Substitutions in a nanobody modelled against a Reichenbachiella cupin

An isoleucine on a β-strand stood out as a hydrophobic foothold in an otherwise largely polar site on the target, a cupin from Reichenbachiella (the sequence may represent a single domain). All structures and outcomes below were computed, and real binding may differ.

Target sequence: MKTAINQAIWTELLESDKPVVKVIEKSENLRILGIGLKQGVILTEHQTPYVTKLVLVEGEVEYEQGETKYLLRKFDELDIPVNIKHQVTSLSNSLFVLIQELSTDK

Starting nanobody sequence: QVQLQESGGGLVQAGGSLRLSCAASGTIDSNYVMGWYRQAPGKEREFVATIASNGKTVYADSVKGRFTISRDNAKNTVYLQMNSLKPEDTAVYYCAVYHSWDPDKGYWGQGTQVTVSS

Folding the sequences together gives this model.
């Protein structure tokens, strides 16, 4: 069945000065999150215990990890390392998905 | 719970400068982003600039090179230095603070009027 979760994220981000986060899919071993960031929104420094791939669907963000910076644009993919602090800054209205394995490396 | 108090607005001639300040009461940790937004009569509120606790900034294209956002973490205060003001900058300027990870923690000030005459 067709769903519209990313469309809802996009609509909501136009009215939100904060990050918009929705679950696209969750099963026993997998979580897919949609993240919407209006221009100027900063997803402040954080880390995740989950193996995570970021896929940029629309817009432009700067990903920072320590002294490393990546400018990410539409269709770019980035692997986020487990338990490493990172920050995402929205340079234009942006939507990306996080694909996460729910088995943690601890 | 955070309360915000803006100051520094007023009337200024085109080409002039103003400095806005916004002090936050309550506890602000490193997950909070502070920012400035503005709303002109009959228009939607628009983003002006934001700043994270580590100093990362973002500016709207319309203000780049003229406005500078800064933040004093010890005082929980954000500033907006506005230079080379234009009549188009006339608006109510709002301070905002939001927590990146808790959607229930977002706060707005009451606004301060900035009027730029030609």
């Amino acid at each position: 069945m067709k769903t519209a979760i990313n469309q809802a994220i996009w609509t909501e981000l136009l009215e939100s000065d904060k990050p918009v986060v929705k679950v696209i899919e969750k099963s026993e071993n997998l979580r897919i999150l949609g993240i919407g960031l209006k221009q100027g929104v900063i997803l402040t420094e954080h880390q995740t215990p989950y193996v995570t791939k970021l896929v940029l669907v629309e817009g432009e963000v700067e990903y920072e990890q320590g002294e490393t910076k990546y400018l990410l644009r539409k269709f770019d993919e980035l692997d986020i390392p487990v338990n490493i602090k990172h920050q995402v800054t929205s340079l234009s209205n942006s939507l990306f998905v996080l694909i996460q394995e729910l088995s943690t490396d601890k | 719970q955070v309360q915000l108090q803006e100051s520094g607005g007023g009337l200024v001639q085109a080409g002039g400068s103003l400095r806005l300040s916004c002090a936050a009461s309550g506890t602000i940790d490193s997950n909070y982003v502070m920012g400035w937004y503005r709303q002109a009569p009959g228009k939607e509120r628009e983003f002006v600039a934001t700043i994270a606790s580590n100093g990362k900034t973002v500016y709207a294209d319309s203000v780049k090179g003229r406005f500078t956002i800064s933040r004093d973490n010890a005082k929980n205060t954000v500033y907006l230095q506005m230079n080379s003001l234009k009549p188009e900058d006339t608006a109510v300027y709002y301070c905002a603070v939001y927590h990146s990870w808790d959607p229930d923690k977002g706060y707005w000030g009451q606004g301060t009027q900035v009027t730029v005459s030609s």

Residues are numbered sequentially along each chain, without an antibody numbering scheme. The isoleucine, target Ile42, lay in a strand running from Gly40 to Leu43, followed by a loop containing Thr44 and Glu45. Target Asp17 and Lys18 on another loop, and Glu62, Glu64, Gln87 and Thr89 on further strands, also met the nanobody. Each candidate was made from the best design so far, called the reference, and compared with it.

1. S30R, in CDR1, was predicted to be beneficial. Ser30 had only grazed target Thr44, and the longer arginine also brushed Glu45. Elsewhere, binder Asn31 gained a hydrogen bond to target Thr44, and binder Val58 packed against target Thr89. A positive charge near Glu45 may have helped, although no salt bridge formed. This candidate became the reference.

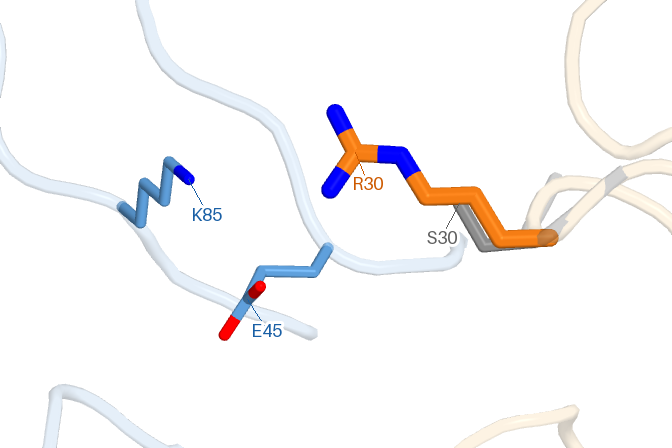
S30R with target Glu45 and Lys85, showing the old side chain in gray, the new one in orange and target residues in blue. Throughout, dashed lines are the polar contacts of just the one model drawn; the description keeps to bonds found in a majority of the models.

2. N31Y, in CDR1, left predicted binding essentially unchanged. Asn31 had hydrogen-bonded to target Thr44, whereas tyrosine made only glancing contact with Thr44 and Glu45. The position evidently had room for a ring, and the bond appeared dispensable in this background. Asn31 was retained.

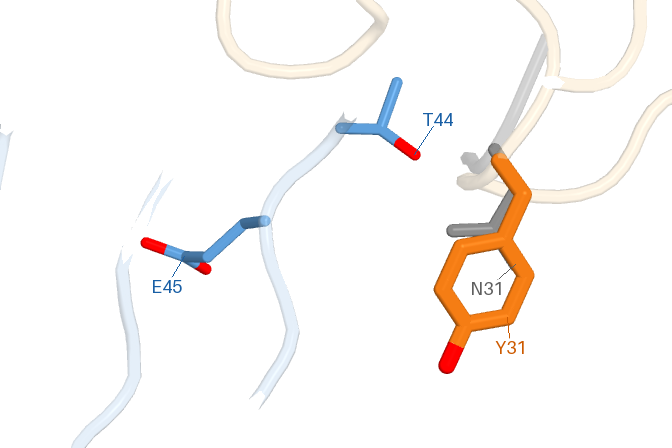
N31Y with target Thr44 and Glu45.

3. A52L, in CDR2, was expected to reduce affinity sharply. Ala52 had packed against target Ile42, and with leucine no reliable complex was obtained. Leucine suits a hydrophobic partner chemically, so the likelier problem was its bulk in a space that a methyl group already filled. The reference was kept.

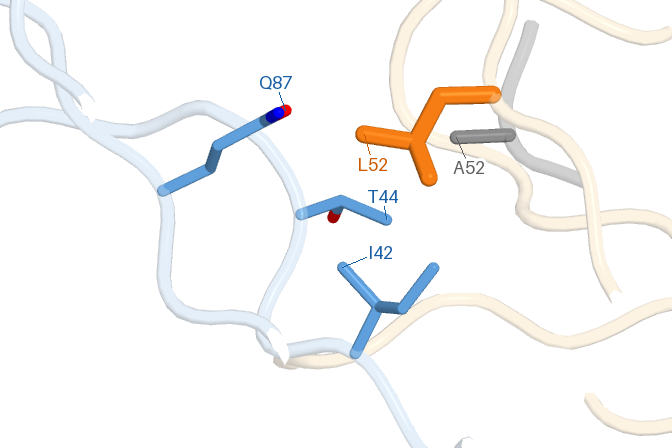
A52L with target Ile42, Thr44 and Gln87.

4. With Y98D, in CDR3, predicted affinity fell steeply. Tyr98 had packed against target Lys18, Pro19 and Val41 and hydrogen-bonded to the backbone of Ile42. The variant could not be placed with confidence. Aspartate probably lacked the reach and surface to span these residues, and it would bring a negative charge near target Asp17. Tyr98 stayed.

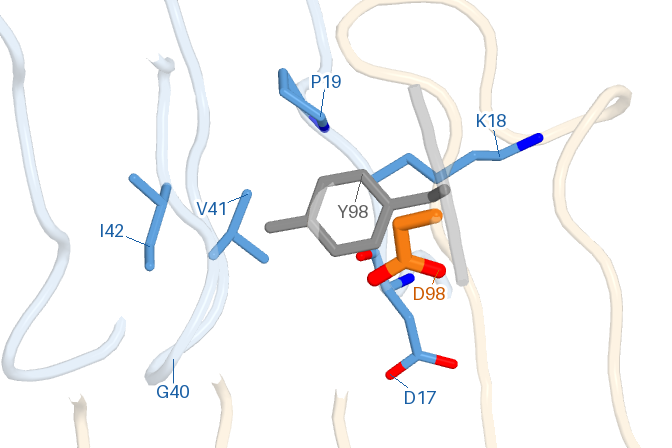
Y98D, overlaid on the reference pose, with target Asp17, Lys18, Pro19, Val41 and Ile42.

5. R30I and N31D together, both in CDR1, were predicted to be strongly deleterious. Arg30 had lightly touched target Thr44 and Glu45, and Asn31 had bonded to Thr44; the variant's binding mode was uncertain. Removing a positive charge and adding a negative one near Glu45 could explain the result, but the effects of the two substitutions could not be separated. Neither was adopted.

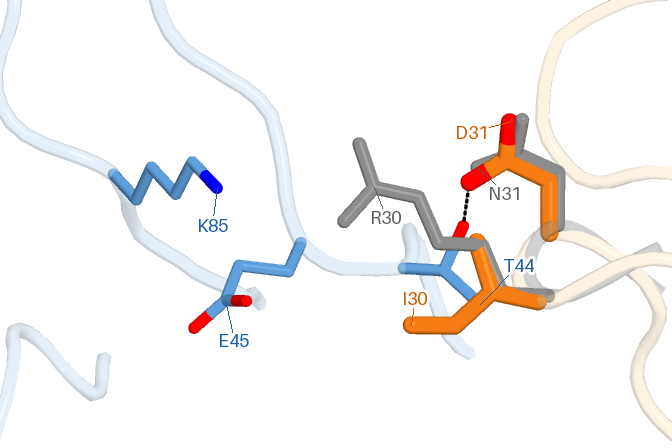
R30I and N31D with target Thr44, Glu45 and Lys85.

6. N31H in CDR1, combined with Y59S in CDR2, improved predicted binding. Histidine preserved the hydrogen bond that asparagine had made to target Thr44, and Ser59, like the tyrosine before it, only skimmed target Gln39. These contacts did not explain the gain, and neither substitution could be credited individually. Both entered the reference.

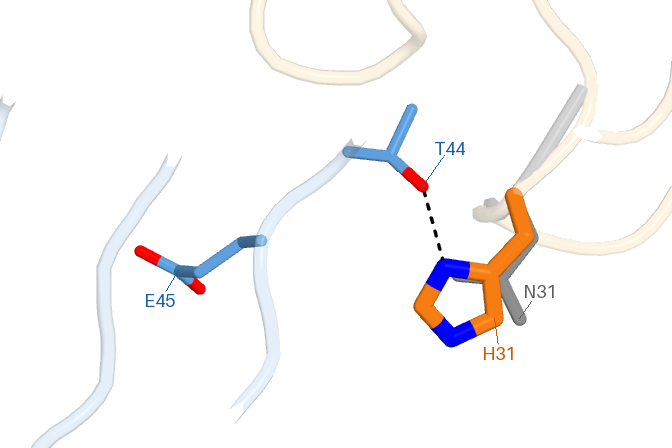
N31H with target Thr44 and Glu45.

7. For H31N in CDR1 with S100A in CDR3, predicted binding was greatly reduced. Binder residue 31 still bonded to target Thr44. Ser100 had hydrogen-bonded to the backbone of target Ile42 and Thr44 and to the Thr44 side chain, whereas alanine only packed against Thr44. Loss of the hydroxyl was the more plausible cause, although it was not tested alone. The reference did not change.

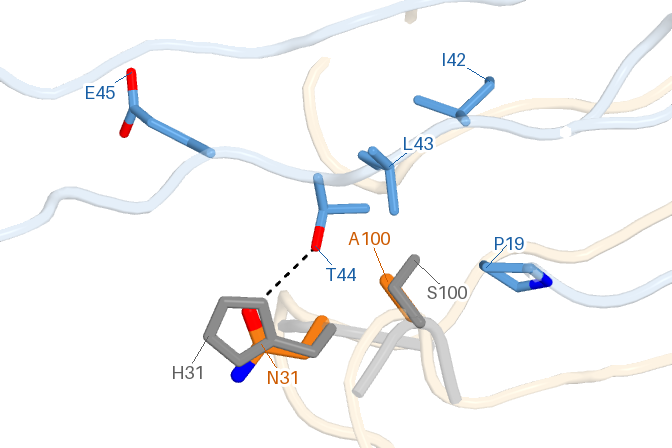
H31N and S100A with target Ile42, Leu43, Thr44 and Glu45.

8. K56D, in CDR2, produced a large fall in predicted affinity. Lys56 had formed salt bridges with target Glu62 and Glu64 and packed against Glu64 and Thr89, despite the like charge of nearby target Lys69. Aspartate paired with Lys69 and hydrogen-bonded to target Gln87, but sat close to both glutamates. Elsewhere, binder Arg30 gained a salt bridge to target Glu45, and binder Val58 packed against target Leu91. Exchanging attraction for repulsion at the glutamates apparently outweighed these gains, and Lys56 was kept.

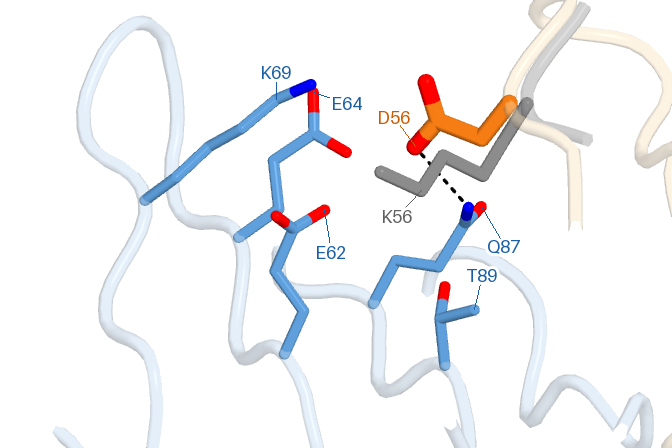
K56D with target Glu62, Glu64, Lys69, Gln87 and Thr89.

9. V33F, in CDR1, was expected to enhance affinity. Valine had packed only against target Ile42, while the phenylalanine ring covered Val41, Ile42 and Thr44. Binder Arg30 traded a hydrogen bond to the backbone of target Glu45 for packing and a salt bridge with that residue, also approaching the positively charged target Lys85. Binder His31 lost its side-chain bond to target Thr44, and binder Lys56 stopped packing against target Glu64. Broader coverage of the strand probably more than offset these losses. Phe33 was carried forward.

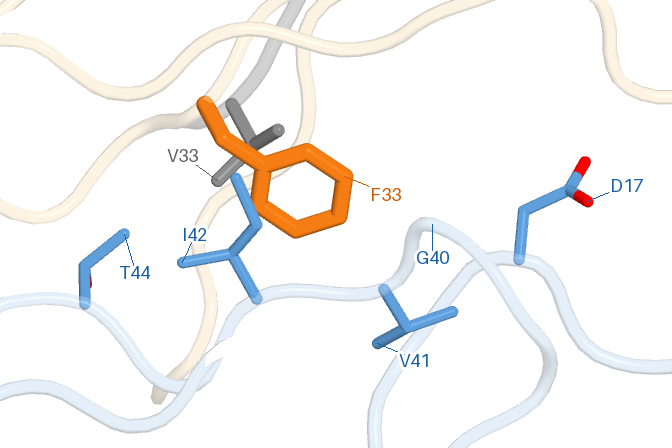
V33F with target Val41, Ile42 and Thr44.

10. After H31Q, in CDR1, predicted binding was much reduced. His31 had hydrogen-bonded through its own backbone to target Thr44, and also to the backbone of Glu45. Glutamine yielded no dependable model of the complex. The contacts did not account for this, since glutamine can also hydrogen-bond and both asparagine and tyrosine had been tolerated before Phe33 was introduced. His31 remained.

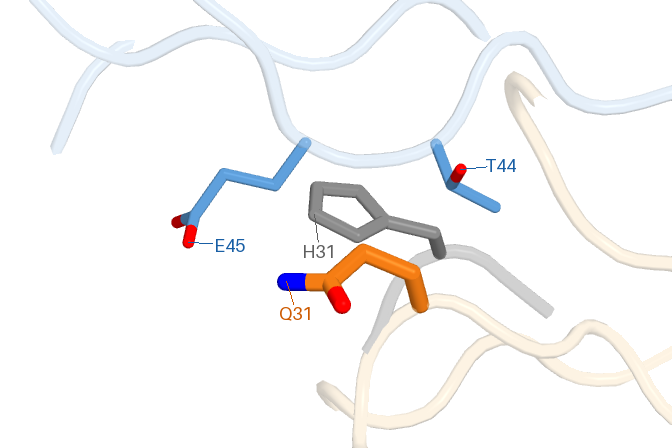
H31Q, overlaid on the reference pose, with target Thr44 and Glu45.

11. S100D, in CDR3, was predicted to be highly deleterious. Ser100 had packed against target Leu43 and Thr44 within its hydrogen-bond network to Ile42 and Thr44, and the position of the variant on the target was unresolved. A carboxylate is larger than a hydroxyl, costly to bury and normally unable to donate hydrogen bonds, any of which could have disrupted this close fit. Serine was retained.

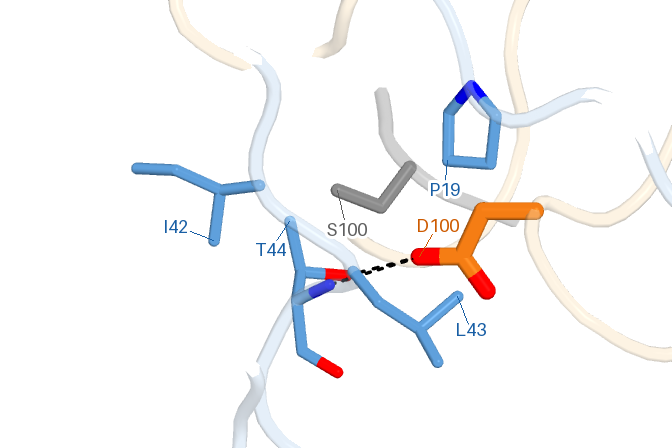
S100D with target Pro19, Ile42, Leu43 and Thr44.

12. T50E, in CDR2, lowered predicted affinity substantially. Thr50 had rested on target Gly40 and hydrogen-bonded to its backbone; no convincing arrangement emerged with glutamate. Glycine allows a partner to approach the main chain closely, which probably left little room for a long, charged side chain. The substitution was discarded.

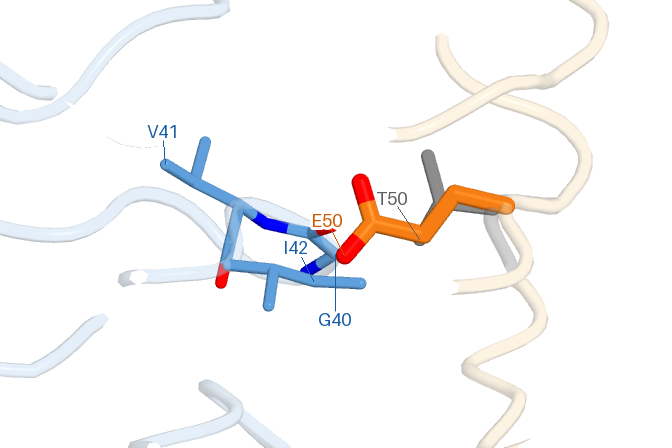
T50E, overlaid on the reference pose, with target Gly40, Val41 and Ile42.

13. Pairing N54V in CDR2 with Y98Q in CDR3 was expected to reduce affinity markedly. Asn54 had hydrogen-bonded to target Glu64 and Gln87, while Tyr98 in this reference bonded to target Asp17 and packed against Asp17 and Lys18. The variant's placement was unreliable. Valine has no polar side-chain group and glutamine no ring, so either change might have been responsible. Neither was kept.

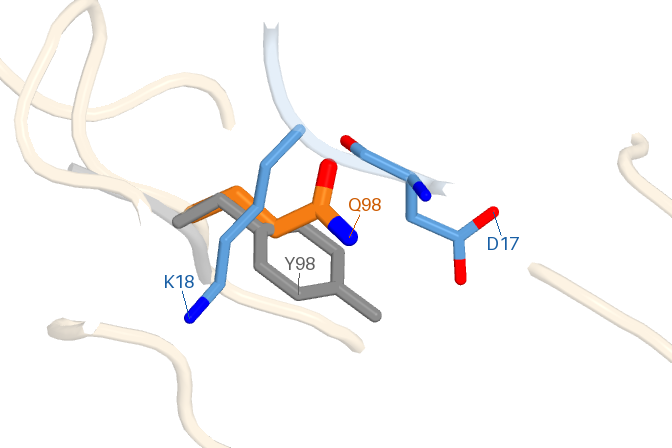
Y98Q, overlaid on the reference pose, with target Asp17 and Lys18.

14. With F33L, in CDR1, predicted affinity fell. Leucine packed against target Ile42 but lost the ring's contacts with Val41 and Thr44. Binder Arg30 gave up its packing and salt bridge with target Glu45, while binder His31 regained its bond to target Thr44 and binder Lys56 re-engaged target Glu64. This resembled the pattern with valine, suggesting that the broad ring offered more than hydrophobicity alone. Phe33 stayed in the reference.

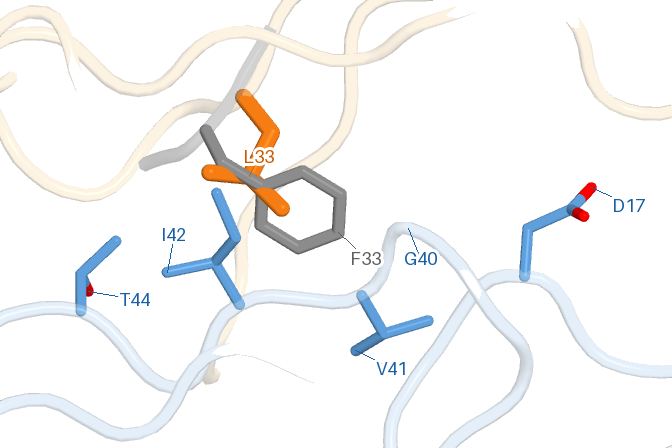
F33L with target Val41, Ile42 and Thr44.

15. Y32P, in CDR1, was predicted to be severely deleterious. Tyr32 had made only marginal contact with target Thr44, yet the proline variant could not be positioned reliably. Proline restricts the backbone and lacks an amide hydrogen, so it may have distorted the loop carrying binder Arg30, His31 and Phe33. Tyr32 was retained.

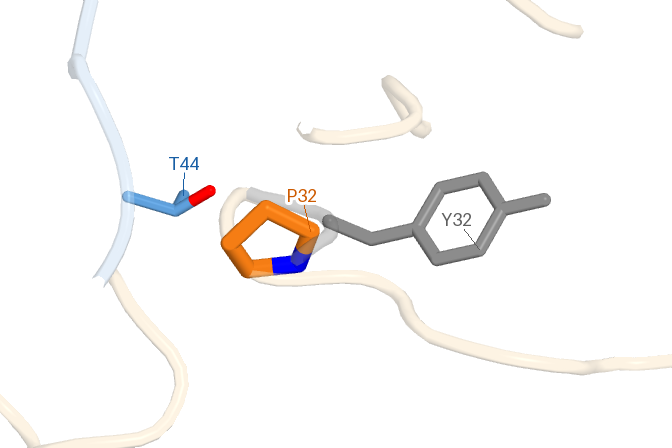
Y32P, overlaid on the reference pose, with target Thr44.

16. N54H in CDR2 together with S100I in CDR3 greatly reduced predicted binding. Asn54 had bonded to target Glu64 and Gln87, and Ser100 to target Ile42 and Thr44; the variant gave no well-defined complex. Isoleucine, like alanine and aspartate, lacks serine's hydroxyl and so fitted the earlier pattern, although the bulkier histidine may also have contributed. The reference was unchanged.

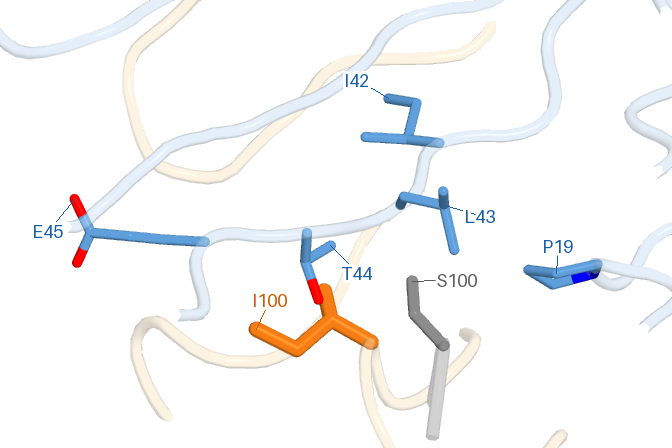
S100I with target Ile42, Leu43, Thr44 and Glu45.

17. K56H, in CDR2, was expected to reduce affinity by a wide margin. Lys56 had formed a salt bridge with target Glu62 and packed against Thr89, and with histidine the binding mode was uncertain. Histidine is shorter and mostly uncharged at neutral pH. Together with the aspartate result, this suggested that the acidic patch called for a positive charge on a long side chain. Lys56 was kept.

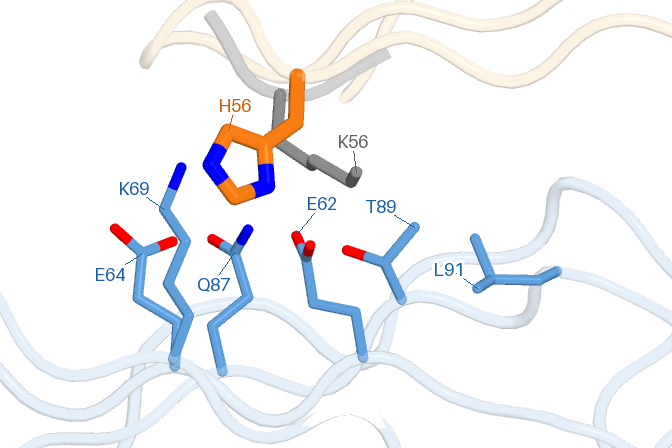
K56H with target Glu62, Glu64, Lys69 and Thr89.

The best design overall was candidate 9, carrying S30R, N31H, V33F and Y59S. Its predicted binding was far better than that of the starting nanobody, and its interface was modelled with confidence.

Final nanobody sequence: QVQLQESGGGLVQAGGSLRLSCAASGTIDRHYFMGWYRQAPGKEREFVATIASNGKTVSADSVKGRFTISRDNAKNTVYLQMNSLKPEDTAVYYCAVYHSWDPDKGYWGQGTQVTVSS

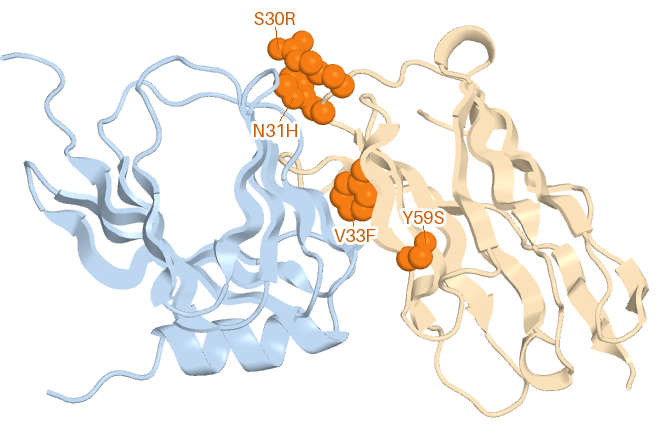
The final complex, with the target in pale blue, the binder in pale orange and side chains that differ from the start as orange spheres.

Against this target, the predictions favored close coverage of the strand around Ile42. That meant an aromatic ring at binder position 33, a small residue at 52, and compact hydroxyl-bearing residues at 50 and 100 to bond with the target backbone. Around this core, they favored long, positive side chains at binder positions 30 and 56, facing target Glu45 and Glu62, and tyrosine at 98 against target Asp17 and Lys18. Binder His31 and Ser59 were supported as a pair, and Asn54 was never varied alone. Binder Tyr37, Arg45, Phe47, Val58, Trp101 and Pro103 also made contacts but were not tested.

The predictions argued against acidic residues at binder positions 50, 56, 98 and 100, added bulk at 52, glutamine at 31, proline at 32, and loss of the ring at 33 or the positive charge at 56.